The site on this MOSC domain-containing protein from Clostridia poses a mixed chemical problem. It is built largely from loops, in which charged side chains lie among aromatic and aliphatic ones, so a binder has to cover nonpolar surface while leaving the polar groups with partners or access to water. All structures and binding effects described here came from computational prediction, not from laboratory measurement.

Target sequence: MSREKSSRVSALYILAGKGKPGRKTKAVEVVEGKGIPGDAHFEDARAPVSIAAADIEDWMAGQDTQGLCFERFKANLWIRIPQEELKRVGKGTQLTCGEAVLEITNGKGRCFPECARVKQGLPCLLREACWYAVCVSGGIIREGDLVEIRQKNNE

Starting minibinder, 89 residues: QQQQRHLTAEEREDLREIFRLLRRLYRKEPEDELLRMIRRLRRMVRRGSDPREVVAYGWRVSPEASDDRPPDEELFDAMERLHRRVQQQ

Folding the sequences together gives this model.
Amino acid sequence: MSREKSSRVSALYILAGKGKPGRKTKAVEVVEGKGIPGDAHFEDARAPVSIAAADIEDWMAGQDTQGLCFERFKANLWIRIPQEELKRVGKGTQLTCGEAVLEITNGKGRCFPECARVKQGLPCLLREACWYAVCVSGGIIREGDLVEIRQKNNE
Amino acid sequence: QQQQRHLTAEEREDLREIFRLLRRLYRKEPEDELLRMIRRLRRMVRRGSDPREVVAYGWRVSPEASDDRPPDEELFDAMERLHRRVQQQ
């Protein structure tokens, strides 16, 4: 008997707006072509869903130099993802999370010049391990659900 | 110690565009924190705060510093233009 390494949903949040605390929940619905009902970006066609690797929290806590984003960083969907799988996630990657299929559109974009890490030339895991996604096929995502990672052809 | 300096006419014009874009963002996502940011930036400009302090505050508290969504590119570009101009003075 053998067991493959797997990625799993570790936490889910509905984010009502900038500057407001996220609402942690055990399940969310994601609507095809949209995002999560109740989320500030439910109708945002560019970036309806935000995703982060769960390792980011411990990584941020271990840094001597705080990044500008660290204190306020939030995401809808947190996933525990093995390091070798993390390297495979990029634009066009599809994630099957519970009943939903999400497609990665892009990662964290531009960093702000006043960030202490930018000024010091330090790397930032937030640039490599958080993403935005669109909902290709809707459904319910629950804490603990398996996450299957599929690469898109030609990417 | 840093010496105080005043905003130039060009820097004030850059800031007017940034305020326009911030108000547009507020209409799309009306949040108390964003409104407080806009008001504080206006007070700094009215008091004649050092432009370097205005730029630093704008980046530090910008709603675009949240990583839960991509930044508004037009606002980001406007802030970069002001930042570059302030650095060159």

In the starting model, binder helix 3 lay against target L68, F112 and P113. The following loop reached toward target H41 and Y132, and helix 4 presented acidic side chains and a phenylalanine to target R110. Each trial made one substitution in the baseline, meaning the best design up to that point.

## Trial 1: D32P

D32P left predicted binding essentially unchanged and was not kept. Neither the aspartate nor the proline made a persistent contact with the target from this position in binder helix 2, so the loss of the charge removed no interfacial interaction.

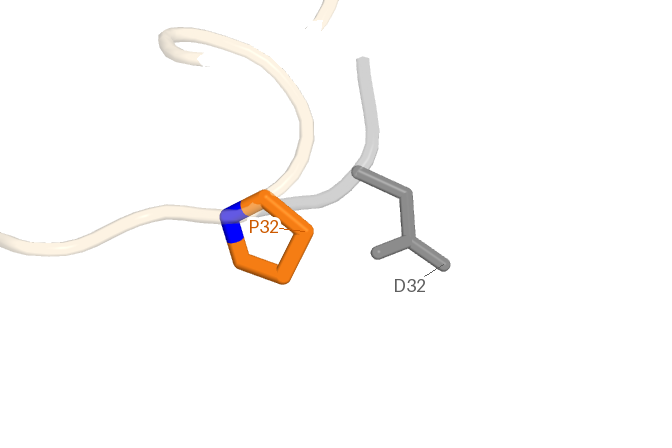
D32P, with the old side chain gray and the new one orange; target residues, blue in these close-ups, are too distant to appear here. These views use one predicted model apiece and draw its polar contacts as dashes; the discussion ignores those that don't recur across predictions.

## Trial 2: R69H

R69H had little effect on expected affinity, and the baseline stood. This binder loop arginine had formed a salt bridge with target D39 and hydrogen bonds to H41, S50, N76 and nearby backbone. Histidine retained only the interactions with target H41 and a main-chain hydrogen bond to Y132, while binder S62 gained contact with target F112. Much of the arginine's network therefore seemed dispensable in this pose.

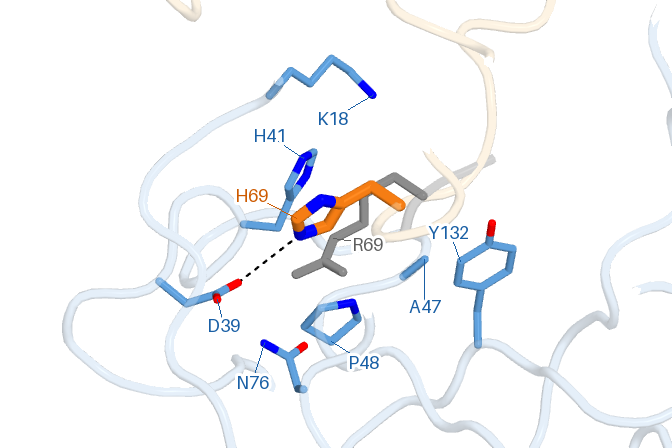
R69H among target D39, H41, N76 and Y132.

## Trial 3: E73D

E73D was predicted to improve binding and became the baseline. The glutamate in binder helix 4 had formed a salt bridge with target R110, which the shorter aspartate only grazed. The binder also shifted: its S62 and P63 met target F112, P63 replaced A65 against target L68, and binder E31 and P63 left target K18. The gain may have come from this reseating on nonpolar surface, since the local contact alone did not explain it.

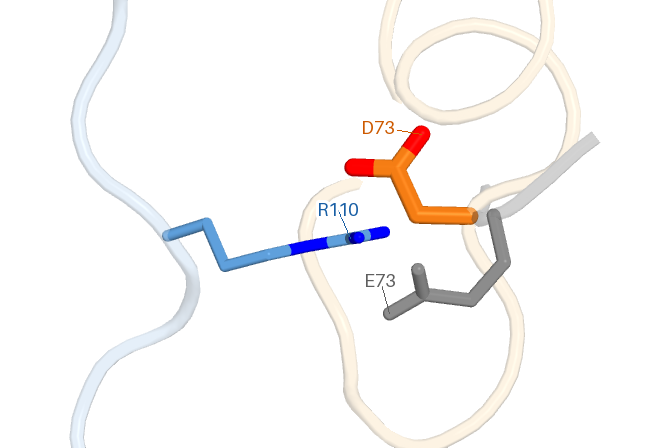
E73D beside target R110.

## Trial 4: P70D

P70D was expected to reduce affinity and was discarded. In the baseline, this binder loop proline only brushed target N106. The variant could not be placed reliably, so its contacts were unknown. Proline restricts the backbone, and one possibility was that the loop depended on that restraint.

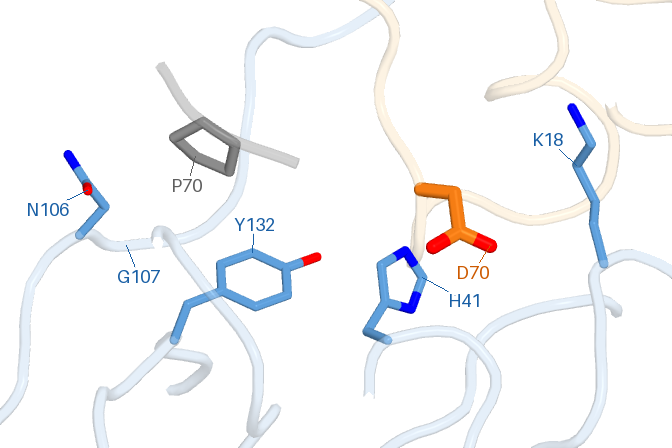
P70D laid onto the earlier pose, near target N106, G107 and Y132.

## Trial 5: D77A

With D77A, predicted affinity decreased sharply, so the aspartate stayed. From binder helix 4 it had formed a salt bridge with target R110, which a methyl group cannot do. The variant gave no trustworthy binding geometry, leaving the lost charge pair a likely but unconfirmed cause.

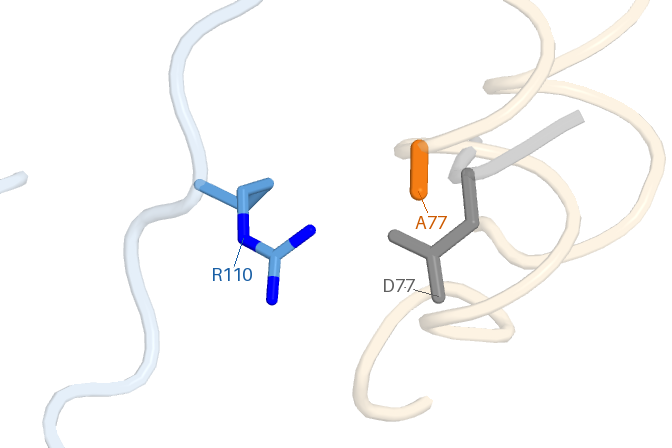
D77A beside target R110.

## Trial 6: F76N

F76N was predicted to impair binding severely and was rejected. The ring on binder helix 4 had rested against target R110, C111 and F112. A small polar amide was presumably a poor replacement for that broad nonpolar face, although the variant's placement was too uncertain to show what happened.

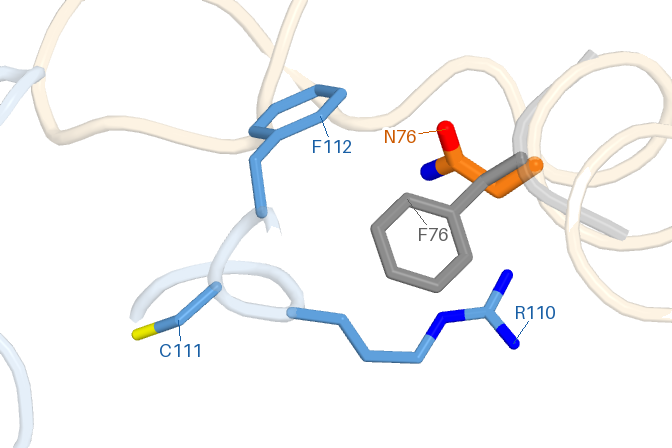
F76N laid onto the earlier pose, with target R110, C111 and F112.

## Trial 7: P63L

The modelled interface improved with P63L, which was carried forward. Leucine in binder helix 3 kept the proline's contacts with target L68 and F112 and also reached R72. Elsewhere, binder E31 and D67 met target K18, and D67 formed a salt bridge with target K74. Either the added packing or the removal of proline from a helix could have helped.

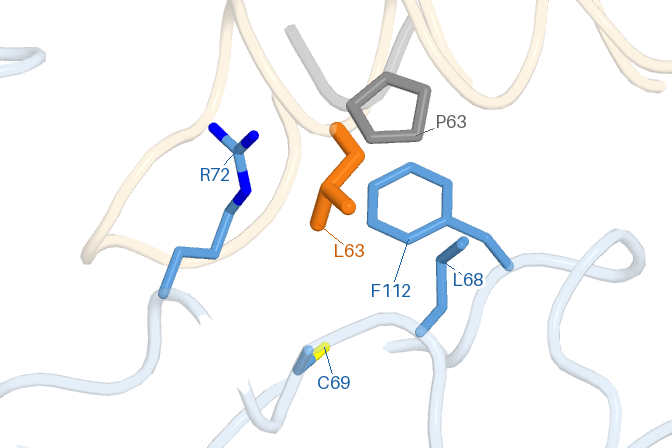
P63L among target L68, C69, R72 and F112.

## Trial 8: L63A

L63A was expected to enhance affinity further, and alanine replaced leucine in the baseline. It still touched target L68 and F112 but no longer R72. In the binder loop, P71 gained contact with target R110, while D68 lost a hydrogen bond to target H41 and R69 lost its packing against target A47. Since both replacements outdid proline, leucine's bulk was probably not the benefit; a small, helix-favoring residue seemed to fit best.

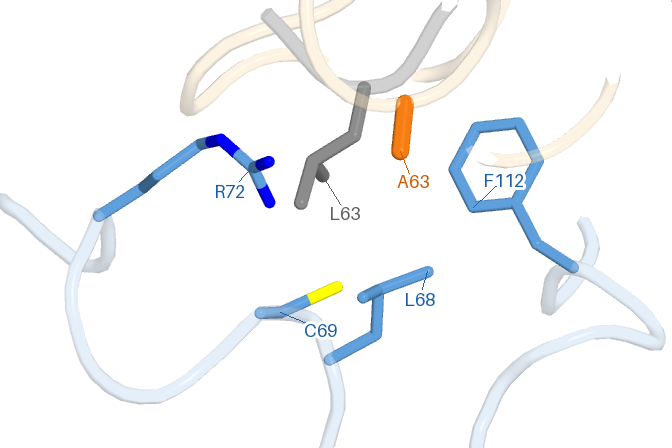
L63A with target L68, C69, R72 and F112.

## Trial 9: R69K

The R69K variant was expected to be a weaker binder and was dropped. Arginine had lain against target H41 and Y132 and hydrogen-bonded to the backbone of A47; lysine kept only the H41 contact. Binder P70 and P71 also parted from target K108 and R110, respectively. Given that histidine was tolerated on an earlier baseline, a flat hydrogen-bonding group may have mattered more than positive charge.

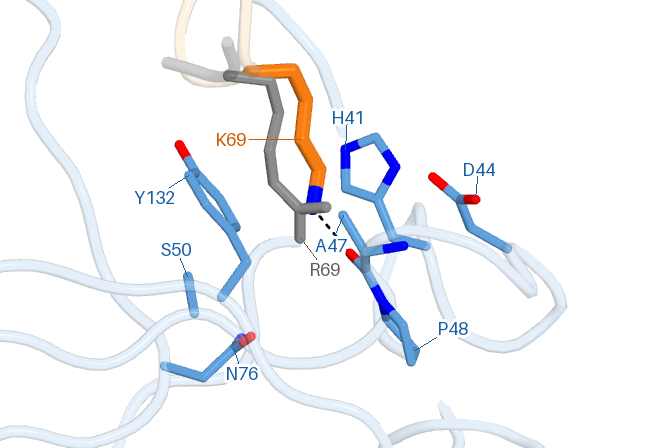
R69K near target H41, A47, P48 and Y132.

## Trial 10: P70E

The modelled interface deteriorated with P70E, and proline was retained. It had been resting against target K108 and Y132. Glutamate kept the Y132 contact and hydrogen-bonded to that residue and to the backbone of target G109, but binder E31, S62 and D68 lost their respective contacts with target K18, F112 and K74. The new bonds apparently did not repay the wider disturbance.

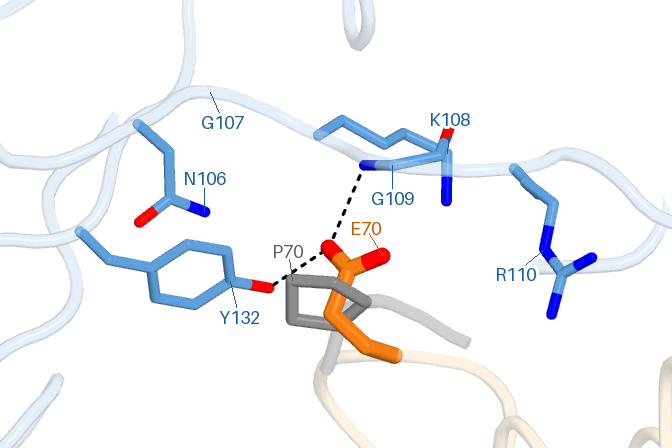
P70E beside target K108, G109 and Y132.

## Trial 11: E80T

Predicted affinity held about level with E80T, which was not adopted. The glutamate on binder helix 4 had formed a salt bridge with target R110, whereas threonine made no lasting contact. Set against D77A, this suggested that the acids around that arginine contributed very unequally.

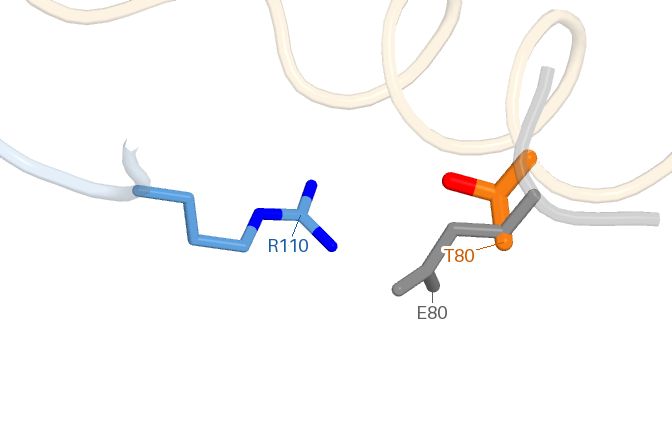
E80T beside target R110.

## Trial 12: E64A

Predicted affinity increased with E64A, and it joined the baseline. The glutamate in binder helix 3 had paired with target R72, while alanine only skimmed K18 and R72. However, binder E31 and E33 now formed salt bridges with that arginine, and binder E29 hydrogen-bonded to the backbone of target K18. Removing one carboxylate plausibly let other acidic groups approach.

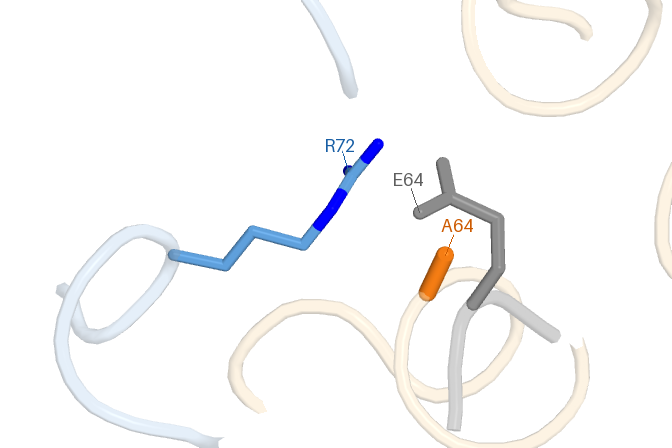
E64A beside target R72.

## Trial 13: E31S

E31S made no appreciable difference to predicted binding and was left out. Serine in this binder loop kept contact with target K18 but gave up G19 and the salt bridge to R72, which binder D67 also lost. Target K18 gained a salt bridge from binder E29 and packing from binder L34, which may have compensated.

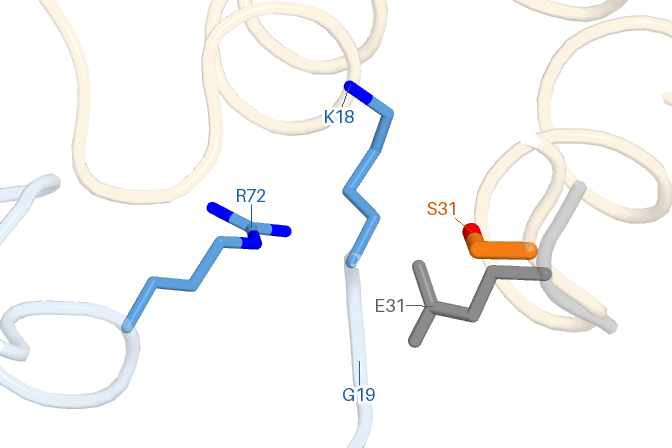
E31S near target K18, G19 and R72.

## Trial 14: P70Y

P70Y was predicted to impair binding, so the baseline stayed. Tyrosine exchanged the proline's contacts with target K108 and Y132 for D44, R46 and A47, hydrogen-bonding to D44 and the A47 backbone. Binder D68 picked up target K108 and G109, but binder D67 lost target K18 and R72, and binder S62 left target F112. With acidic and aromatic replacements alike faring worse, proline's backbone geometry looked like the important property.

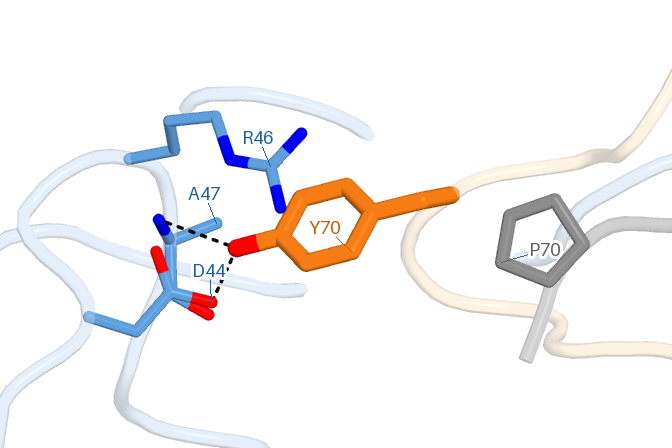
P70Y with target D44, R46 and A47, the old binder laid onto the new pose.

## Trial 15: F76M

Expected affinity was about the same with F76M, and phenylalanine remained. Methionine preserved the packing against target R110 and F112, though not C111. Together with F76N, this implied that the position needed a sizeable hydrophobic side chain, but not necessarily a ring.

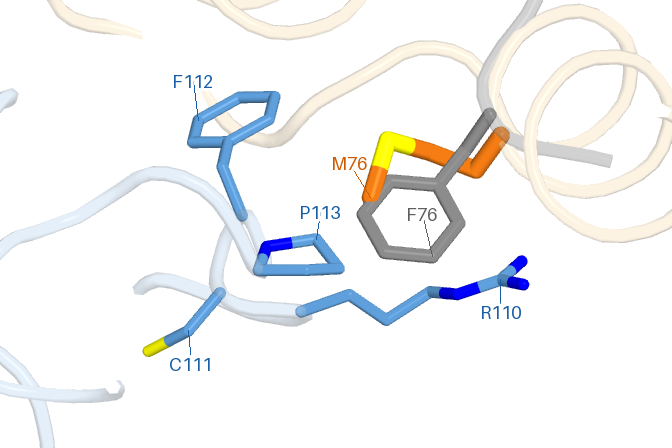
F76M among target R110, C111, F112 and P113.

## Trial 16: P71A

The modelled interface deteriorated greatly with P71A, which was discarded. This binder loop proline had sat against target F112, whereas alanine made only a glancing contact with target R46. Binder D67 traded target K18 and R72 for a hydrogen bond to H41, and binder D68 lost target F73. The proline probably both supplied nonpolar contact and held the preceding aspartates in position.

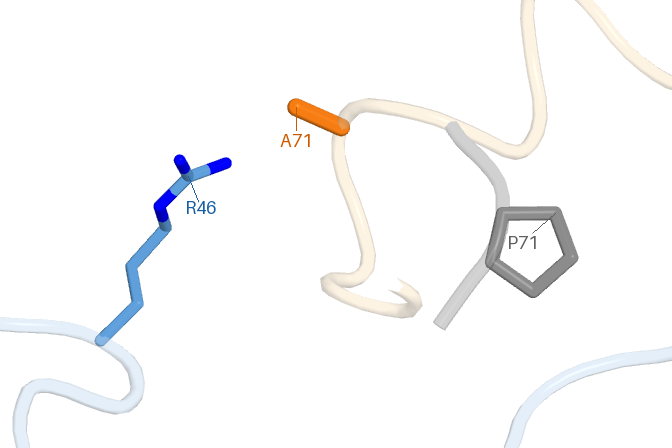
P71A with target R46, the old binder laid onto the new pose.

## Trial 17: D67N

D67N was roughly neutral for predicted binding and was not carried forward. The binder loop aspartate had touched target K18 and formed salt bridges with R72 and K74. Asparagine kept the K18 contact and hydrogen-bonded to R72, so a neutral polar group of similar shape appeared sufficient.

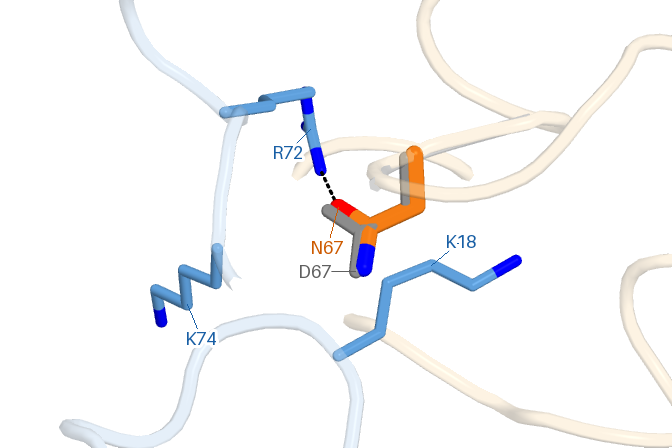
D67N among target K18, R72 and K74.

## Trial 18: A65D

With A65D, expected affinity scarcely moved, and alanine was kept. Aspartate in binder helix 3 preserved the main-chain hydrogen bond to target K18 and added a salt bridge to it. Binder S66 also met target F112, and binder D67 hydrogen-bonded to the backbone of target G19. The extra contacts brought no clear gain, perhaps because desolvating the carboxylate offset them.

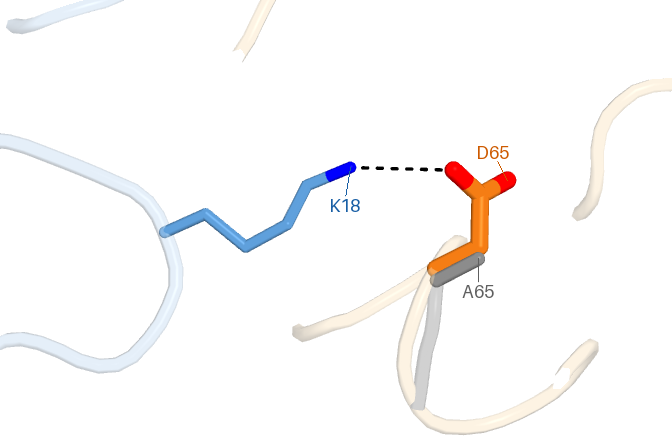
A65D beside target K18.

## The resulting design

The best design carried P63A/E64A/E73D and was expected to be a far stronger binder than the starting one. In its confidently modelled complex, binder D73 formed a salt bridge with target R110, although it had hardly reached that residue when first introduced.

Final sequence: QQQQRHLTAEEREDLREIFRLLRRLYRKEPEDELLRMIRRLRRMVRRGSDPREVVAYGWRVSAAASDDRPPDDELFDAMERLHRRVQQQ

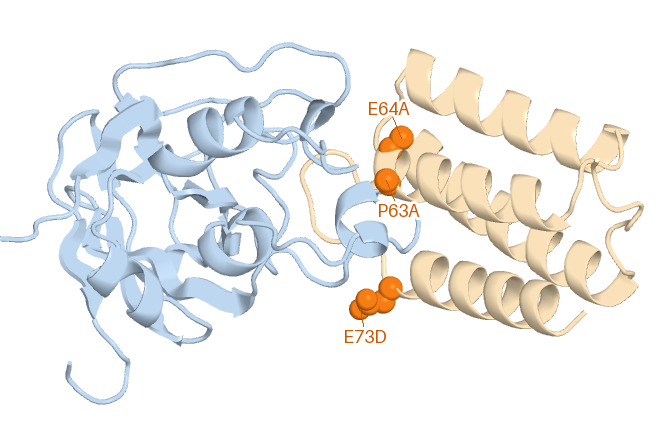
The whole final complex, with the target pale blue, the binder pale orange and the side chains of P63A/E64A/E73D as orange spheres.

## What this target wants from a binder

The predictions favored a binder that met target R110 and F112 with both charge and nonpolar surface. On binder helix 4, that meant aspartate at 77, aspartate over glutamate at 73, and a large hydrophobe at 76, either phenylalanine or methionine. On helix 3, alanine was preferred at 63, against target L68 and F112, and at 64, where it seemed to leave target R72 available to other acids. Binder W59 lay against target F112, P113 and E114 in both the starting and final models, but its importance was never tested.

In the binder loop, the predictions favored prolines at 70 and 71 and a flat hydrogen-bonding side chain at 69, facing target H41. The changes to avoid were replacing either proline, putting lysine at 69, making 76 small and polar, and removing the acid at 77. Charges at binder 31, 67 and 80 were individually dispensable, and adding one at 65 made little difference, so a salt bridge in a model was by itself a poor guide to predicted affinity.